# Fitting a nanobody to an acyl carrier protein

A surface that mixes exposed hydrocarbon with charged groups poses a chemical problem: a binder must cover the nonpolar atoms without stripping water from charges it cannot pair. This site on an acyl carrier protein from Actinomycetes is such a surface, built mostly from helices.

Target sequence: MWDDRFEEVLRRFLPYLAESQEVRGSIRLRDVGLDSIAMVELLSVLEKEYDVRLDDEALRPETFETPATLWSALAAARA

Starting nanobody: EVQLVESGGRLVRTGGSLRLSCAASGFTSPIYAMGWFRQAPGKEREVVAAISSERDRTWHADFVKGRFTISRDNAKNTVYLQMNSLKPEDTAVYYCAASVRPWYNNQLRYWGQGTQVTVSS

Folding the sequences together gives this model.
Amino acid sequence: MWDDRFEEVLRRFLPYLAESQEVRGSIRLRDVGLDSIAMVELLSVLEKEYDVRLDDEALRPETFETPATLWSALAAARA
Amino acid sequence: EVQLVESGGRLVRTGGSLRLSCAASGFTSPIYAMGWFRQAPGKEREVVAAISSERDRTWHADFVKGRFTISRDNAKNTVYLQMNSLKPEDTAVYYCAASVRPWYNNQLRYWGQGTQVTVSS
């Protein structure tokens, strides 16, 4: 679904996700430690890494609910 | 000797305005994001607003949208919270927080001592 780079960046922002634990598309990012400050920085890093700028509507809490929803928003901005 | 120093908290009337400042000093690692939290007596600490260090990305909690604005000094390491249309329910101790590299380690988040904001009826 997503490439290895997305997962590598994402793990940096999930302090409660164990290194051996799989990043499933349905895991709730808040439950593994993504808070509002980290969310702002995660967006900035992903936008730089993929050379995109997401619309303000994409900055909704629903976008950051799971890895799958976040990747979908990022992938849509790349297209 | 990492320090986050909040200032500007005081007593104001309902409908009033107030500007909080947070000056960061002593950091040897880059600050990746800064934000404002608040805690009212008997309640859990809650995030109010956040700003990224490298971009103009800001976030505000729904309960303060249109009333509070986070901003930062162009010289960096100082953030502000402009608080307008204050309500009694905004009464709380306001805390500044900063996250430093690496992002995956919550032990690298620093907190200020807090500044009291009291909004009277």

Every structure and outcome here is a computed view of the interface, not a laboratory measurement. Numbering runs sequentially along each chain rather than by an antibody scheme, and residues belong to the binder unless assigned to the target. Each mutant is built on and compared with the running best, whose place it takes only if predicted to improve on it.

## The helical face and its flanking charges

The first mutant combines M34W, S53I and R57F. M34 and S53 only graze the target, while R57, in CDR2, lies against target L43, forms salt bridges with target E47 and D56, and hydrogen-bonds to the backbone of target L54. The mutant shows poorer predicted binding and is set aside. No reliable pose emerges, perhaps because phenylalanine cannot supply arginine's polar bonds.

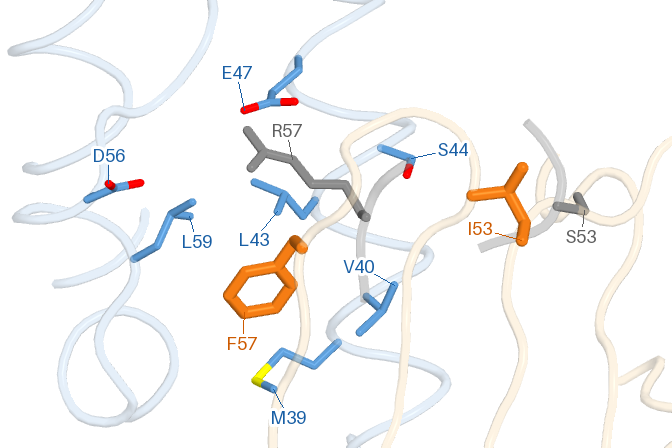
R57F and S53I, with old side chains in gray, new ones in orange, and target residues including L43, E47 and D56 in blue. In every panel, a dashed line is a polar contact in that particular model; the text goes by what most predictions agree on, which may be fewer bonds.

Next come Y32K, E54L and S99R. Y32, in CDR1, rests on target E41, while E54 and S99 brush target K48 and I37, respectively. The binder is now predicted to bind more readily, and this mutant becomes the running best. K32 stays on target E41, L54 covers target S44, V45 and K48, and R99 reaches from CDR3 across target I37 and A38 to pair with target E41. S52 also gains a hydrogen bond to target S44. Added packing and charge pairing probably both help.

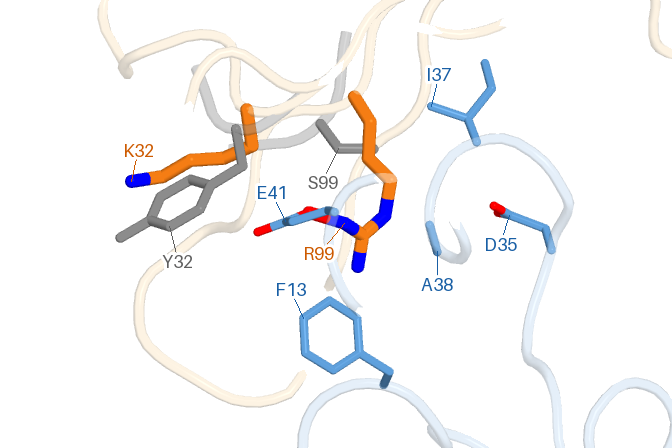
S99R and Y32K with target F13, I37, A38 and E41.

L54I and R101Y alter that leucine and a CDR3 arginine that touches target F13 and pairs with target E41. Under these changes, the modelled interface becomes neither stronger nor weaker, so they are not kept. Isoleucine preserves leucine's contacts, while Y101 finds no steady partner. The R101 salt bridge seems dispensable, possibly because R99 engages the same glutamate.

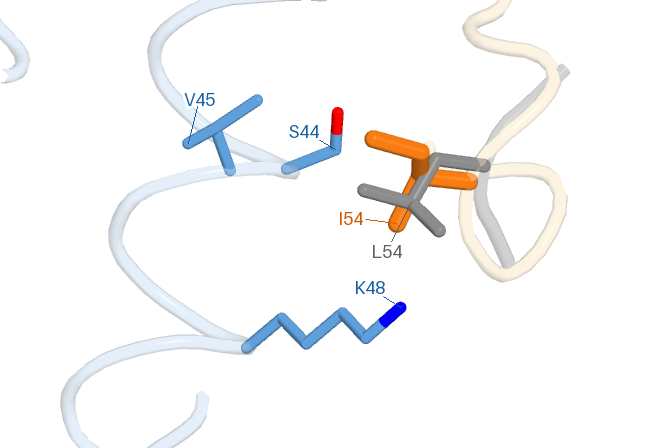
L54I with target S44, V45 and K48.

R57G and R109K replace the arginines paired with target E47 and D35, respectively. This mutant shows much poorer predicted binding and is dropped. Its placement is uncertain. Lysine retains a charge whereas glycine removes a whole side chain, making R57G the likelier cause.

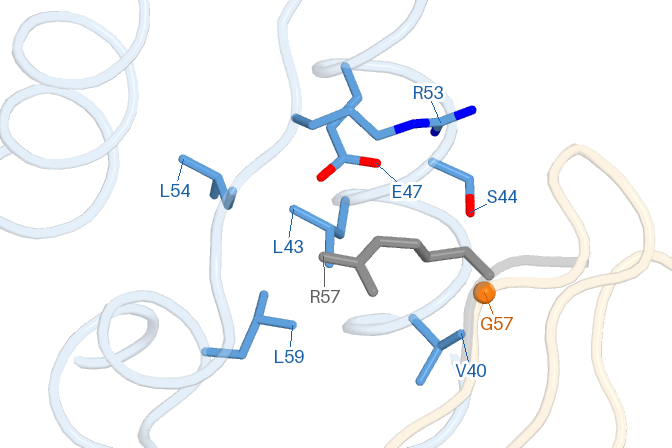
R57G with target V40, L43, E47 and L54.

## CDR3 and the rim of the site

K32R changes the lysine on target E41, and Q107I changes a CDR3 glutamine with no lasting contact. The binder is expected to bind as before, and the running best stands. R32 still rests on target E41, and I107 only skims target G33 and D35, apparently adding little.

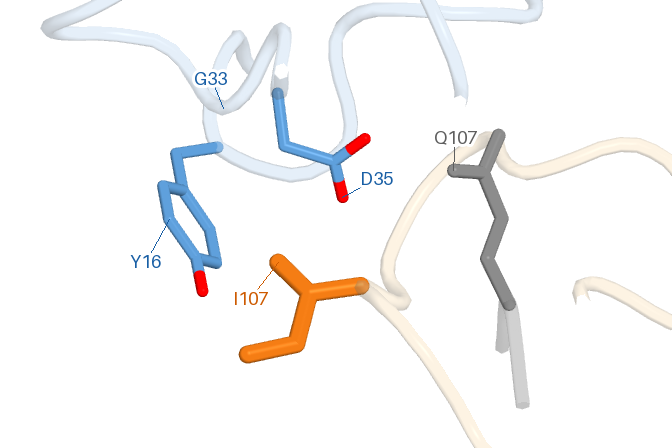
Q107I with target Y16, G33 and D35, the old binder superimposed on the new pose.

W103S and Q107Y replace two CDR3 residues that make no steady target contact in the running best. With this pair, the predicted interface becomes stronger, and both are carried forward. S103 remains free, but Y107 settles on target P15, and R101 gains a hydrogen bond to the backbone of target R12. Aromatic rings pack well against proline, a plausible source of the gain, although removing the tryptophan may also matter.

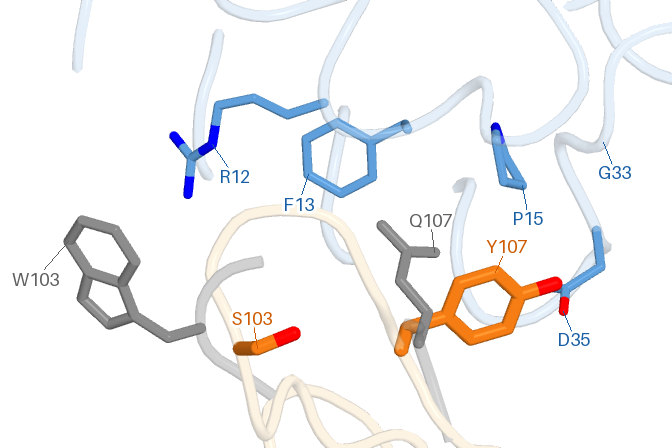
Q107Y and W103S with target R12, F13 and P15.

The next mutant carries T58S, A97R and Y107G. T58 lightly touches target V40 and L59, A97 grazes target I37, and Y107 lies on target P15. It shows poorer computed binding and is discarded. R97 packs against target I37 and pairs with target D35, but R109 loses its bridge to that aspartate. The proline contact and R101's hydrogen bond also disappear. The new salt bridge thus seems merely to replace an old one.

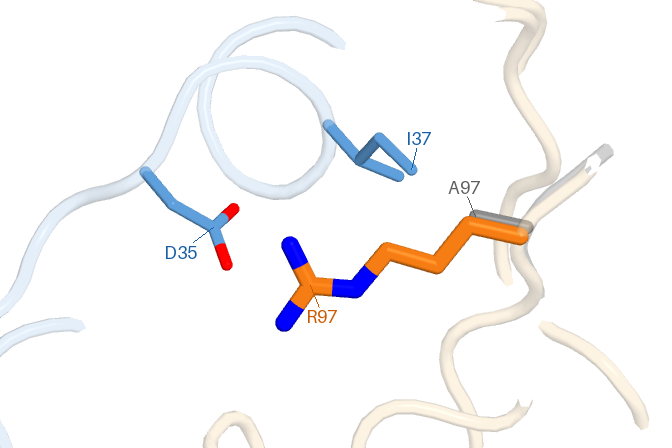
A97R with target D35 and I37.

R101N and Y107F change the arginine bonded to target R12 and E41 and the ring on target P15. The binder is predicted to bind about as readily as before, so neither is retained. N101 hydrogen-bonds to target E41, and F107 keeps the proline contact, suggesting that the ring matters more here than the hydroxyl.

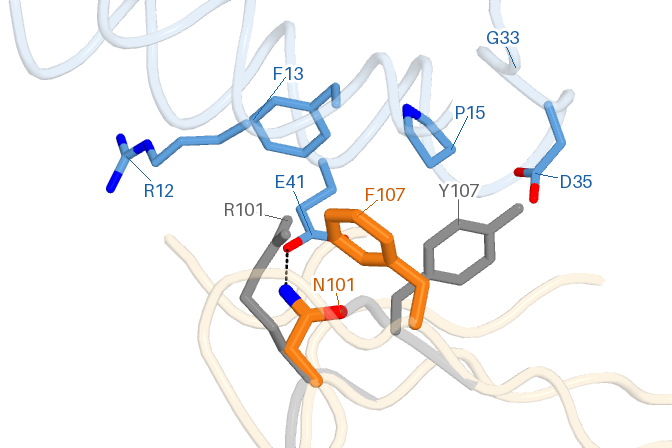
R101N and Y107F with target R12, P15 and E41.

## CDR2 and its neighbours along the helix

S52R, T58Y, R99V and R101K arrive together. S52 sits against target V40 and bonds to target S44, T58 makes only glancing contact, and both arginines pair with target E41. Under these changes, the modelled interface becomes far weaker, and the running best stays. No dependable pose is available to explain it, but crowding at position 52 and loss of the R99 salt bridge are both candidates.

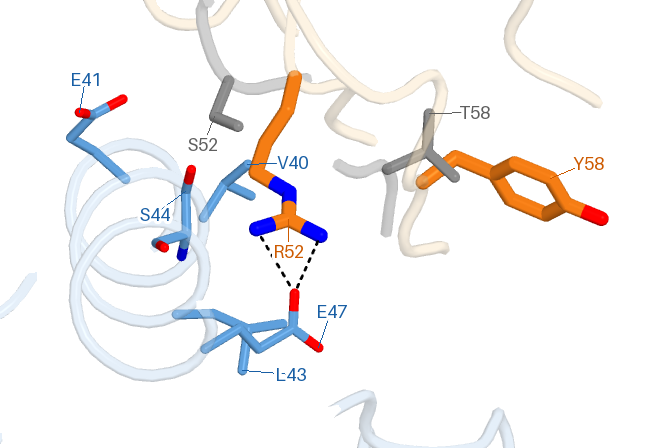
S52R and T58Y with target V40, S44 and E47.

S52K, R57K and R109H alter the same serine and the arginines paired with target E47 and D35. The mutant shows much poorer predicted binding and is not kept. It cannot be placed with confidence. Keeping a positive charge at position 57 does not rescue this combination, perhaps because lysine lacks arginine's broad hydrogen-bonding group, though either other change could be responsible.

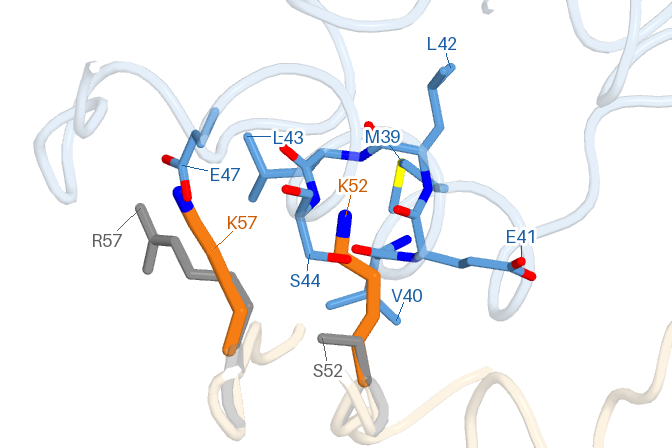
R57K and S52K with target V40, S44 and E47, the mutant superimposed on the earlier pose.

A33W, R57F and R101M replace an alanine grazing target I37, V40 and E41, along with arginines paired with target E47 and E41. The binder is now expected to bind far less readily, and the changes are dropped. The pose is again unresolved. Since position 101 has tolerated other uncharged residues, suspicion falls on bulk at 33 and the loss of R57.

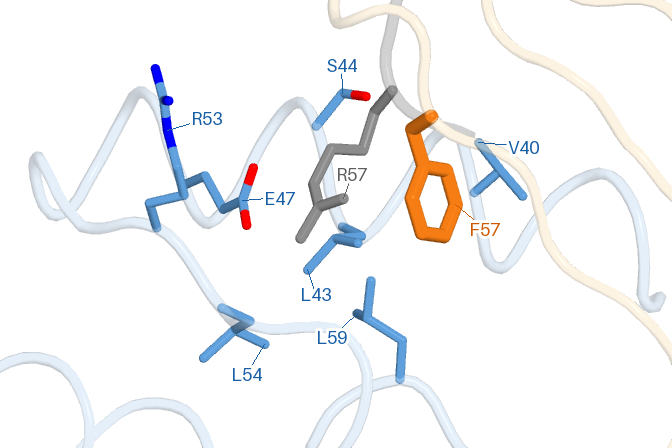
R57F with target L43, E47, R53 and L59.

L54P and R55G change adjacent CDR2 residues: L54 covers target S44, V45 and K48, and R55 leans on that same lysine. With them, the predicted interface becomes weaker, so neither is kept. Both positions lose steady contact and S52 stops packing against target V40, although the backbone of binder D56 gains a hydrogen bond to target R53. Proline and glycine probably reshape the loop as well as removing packing surface.

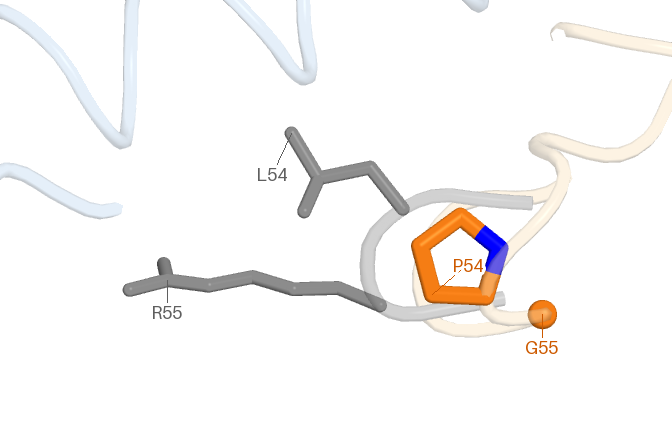
L54P and R55G, the old binder superimposed on the new pose, with no target residue near enough to draw.

A33D and L54V change the alanine near target I37, V40 and E41 and the leucine on target V45. This mutant shows far poorer computed binding and is set aside. No trustworthy pose results. Aspartate may repel target E41, and valine may fall short of leucine's contacts.

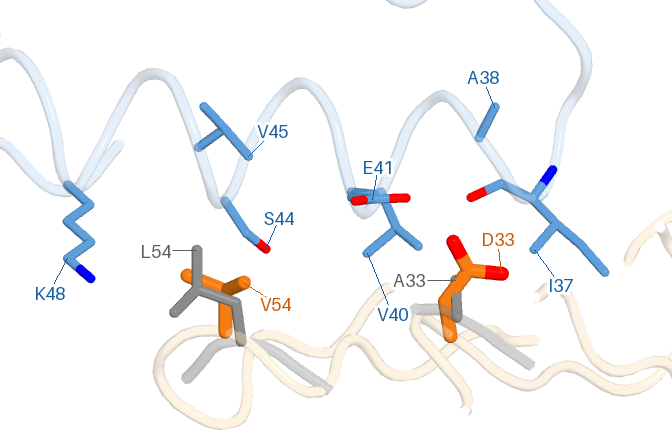
L54V and A33D with target I37, E41, V45 and K48.

I51M alters a residue that just reaches target V40, and R57W replaces the arginine bonded to target E47 and the backbone of target L54. The binder is predicted to bind much less readily, leaving the running best in place. Its position on the target is uncertain, but a large ring appears a poor substitute for arginine's charge and bonding geometry.

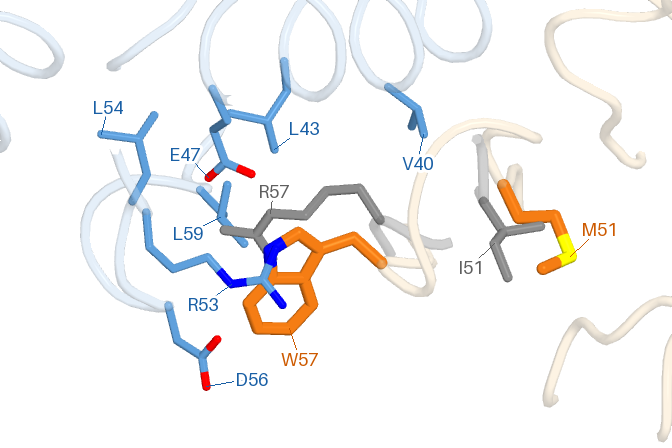
R57W and I51M with target V40, L43, E47 and D56.

R57W is then paired with L54D, so the partner of target E47 changes along with the leucine on target S44, V45 and K48. Under this pair, the modelled interface becomes far weaker, and both are discarded. No pose is reliable. Any attraction between aspartate and target K48 seems unable to offset losing the leucine and arginine.

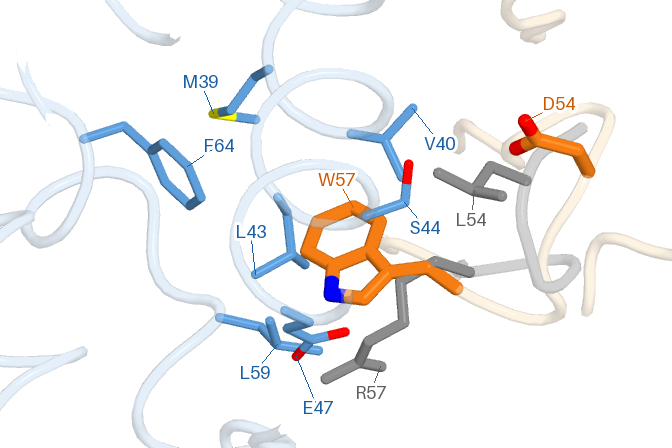
R57W and L54D with target L43, S44 and E47, the mutant superimposed on the earlier pose.

## The turns and bases of the loops

M34N changes a CDR1 residue that brushes target I37, and P102L a CDR3 proline without a steady partner. The mutant shows better predicted binding and becomes the running best. N34 still only brushes the target and L102 remains free, while N105 now packs against target R12. These contacts do not clearly explain the gain; a shift in loop shape is possible.

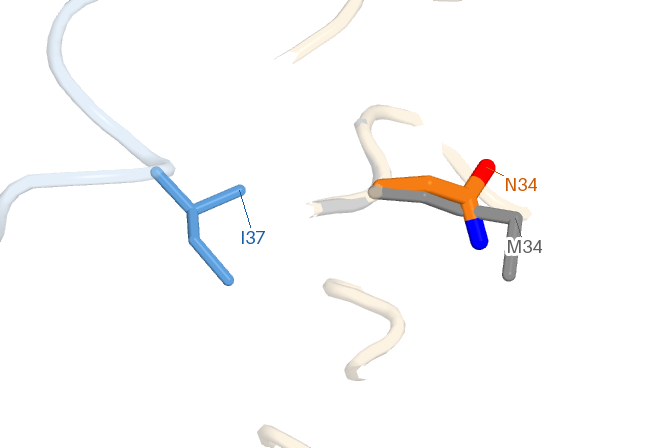
M34N with target I37.

Next are R55L, D56G, T58A and L108K. R55 rests on target K48, T58 grazes target V40 and L59, and binder D56 and L108 have no lasting contacts. The binder is now expected to bind more readily, and all four changes are carried forward. L55 packs against target S44, while the other new residues touch little or nothing. A50 gains packing on target I37 and Y107 on target E41, as N105 leaves target R12. The loops may seat better, but no single change can be credited.

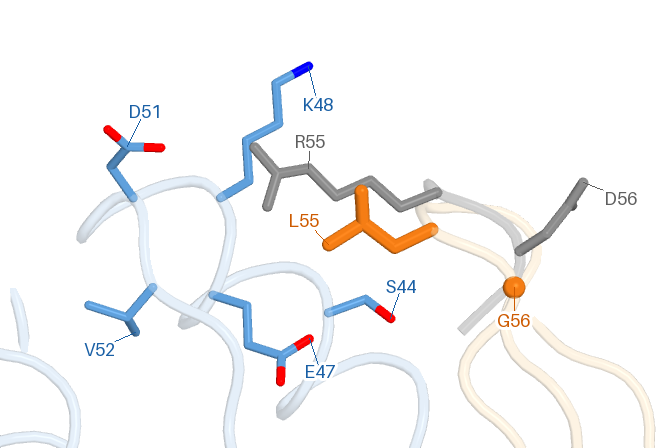
R55L and D56G with target S44, E47 and K48.

A50R and L55E replace the alanine against target I37 and V40 and the leucine on target S44. With these changes, the predicted interface becomes much weaker, and neither is kept. No convincing pose remains. Arginine probably overfills a snug nonpolar contact, and glutamate may be unwelcome near target E47.

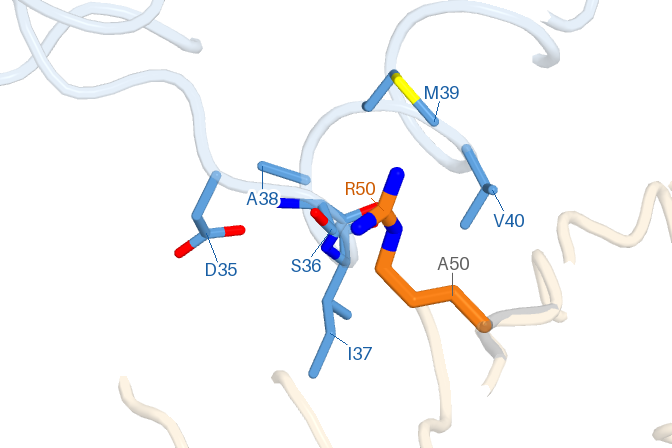
A50R with target S36, I37 and V40, the mutant superimposed on the earlier pose.

L54I and W59E change the leucine on target S44, V45 and K48 and the tryptophan on target M39. The mutant shows far poorer predicted binding and is dropped. I54 retains only its backbone hydrogen bond to target S44, and E59 merely skims target V40, L43 and L59. A50 loses its packing on target I37, and Y107 lets go of target E41. Because L54I is tolerated in an earlier mutant, exchanging a large ring for a carboxylate among nonpolar residues is the likelier cause.

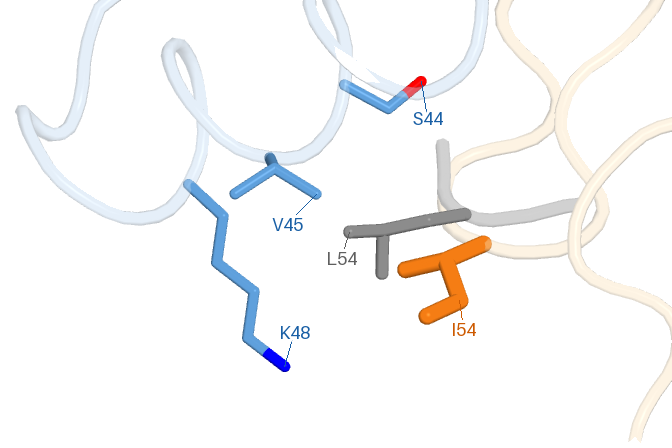
L54I with target S44, V45 and K48.

## The assembled interface

The best design overall carries Y32K, M34N, E54L, R55L, D56G, T58A, S99R, P102L, W103S, Q107Y and L108K. It is predicted to bind far better than the starting nanobody, with a confidently modelled interface.

Final sequence: EVQLVESGGRLVRTGGSLRLSCAASGFTSPIKANGWFRQAPGKEREVVAAISSLLGRAWHADFVKGRFTISRDNAKNTVYLQMNSLKPEDTAVYYCAARVRLSYNNYKRYWGQGTQVTVSS

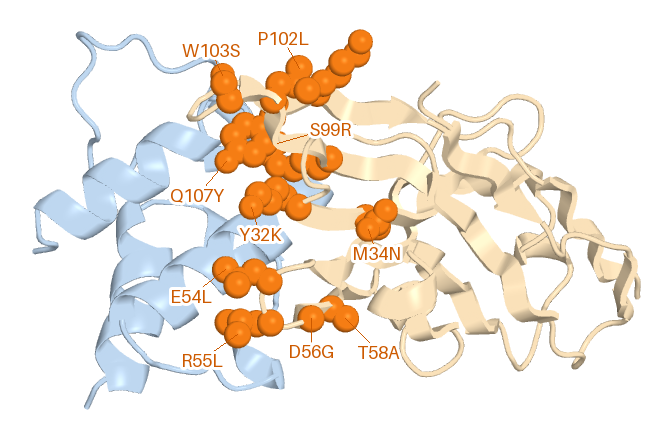
The final complex, with the target pale blue, the binder pale orange, and side chains that differ from the start as orange spheres.

The predictions favor nonpolar cover along the target helix: F37 and a small A50 on target I37, W59 on target M39, and leucines at 54 and 55 around target S44. Small S52 fits against target V40 and adds a hydrogen bond. They also favor arginines at the acidic groups, with R57 serving target E47 and D56, R99 serving target E41, and R109 serving target D35. An aromatic ring suits position 107, whereas position 101 is permissive.

The clearest thing to avoid is replacing R57, since every mutant that does so is predicted to bind worse, though each carries other changes too. With the same caution, the predictions disfavor bulk or charge at 33, 50 and 52, acidic residues at 54, 55 and 59, and proline at 54.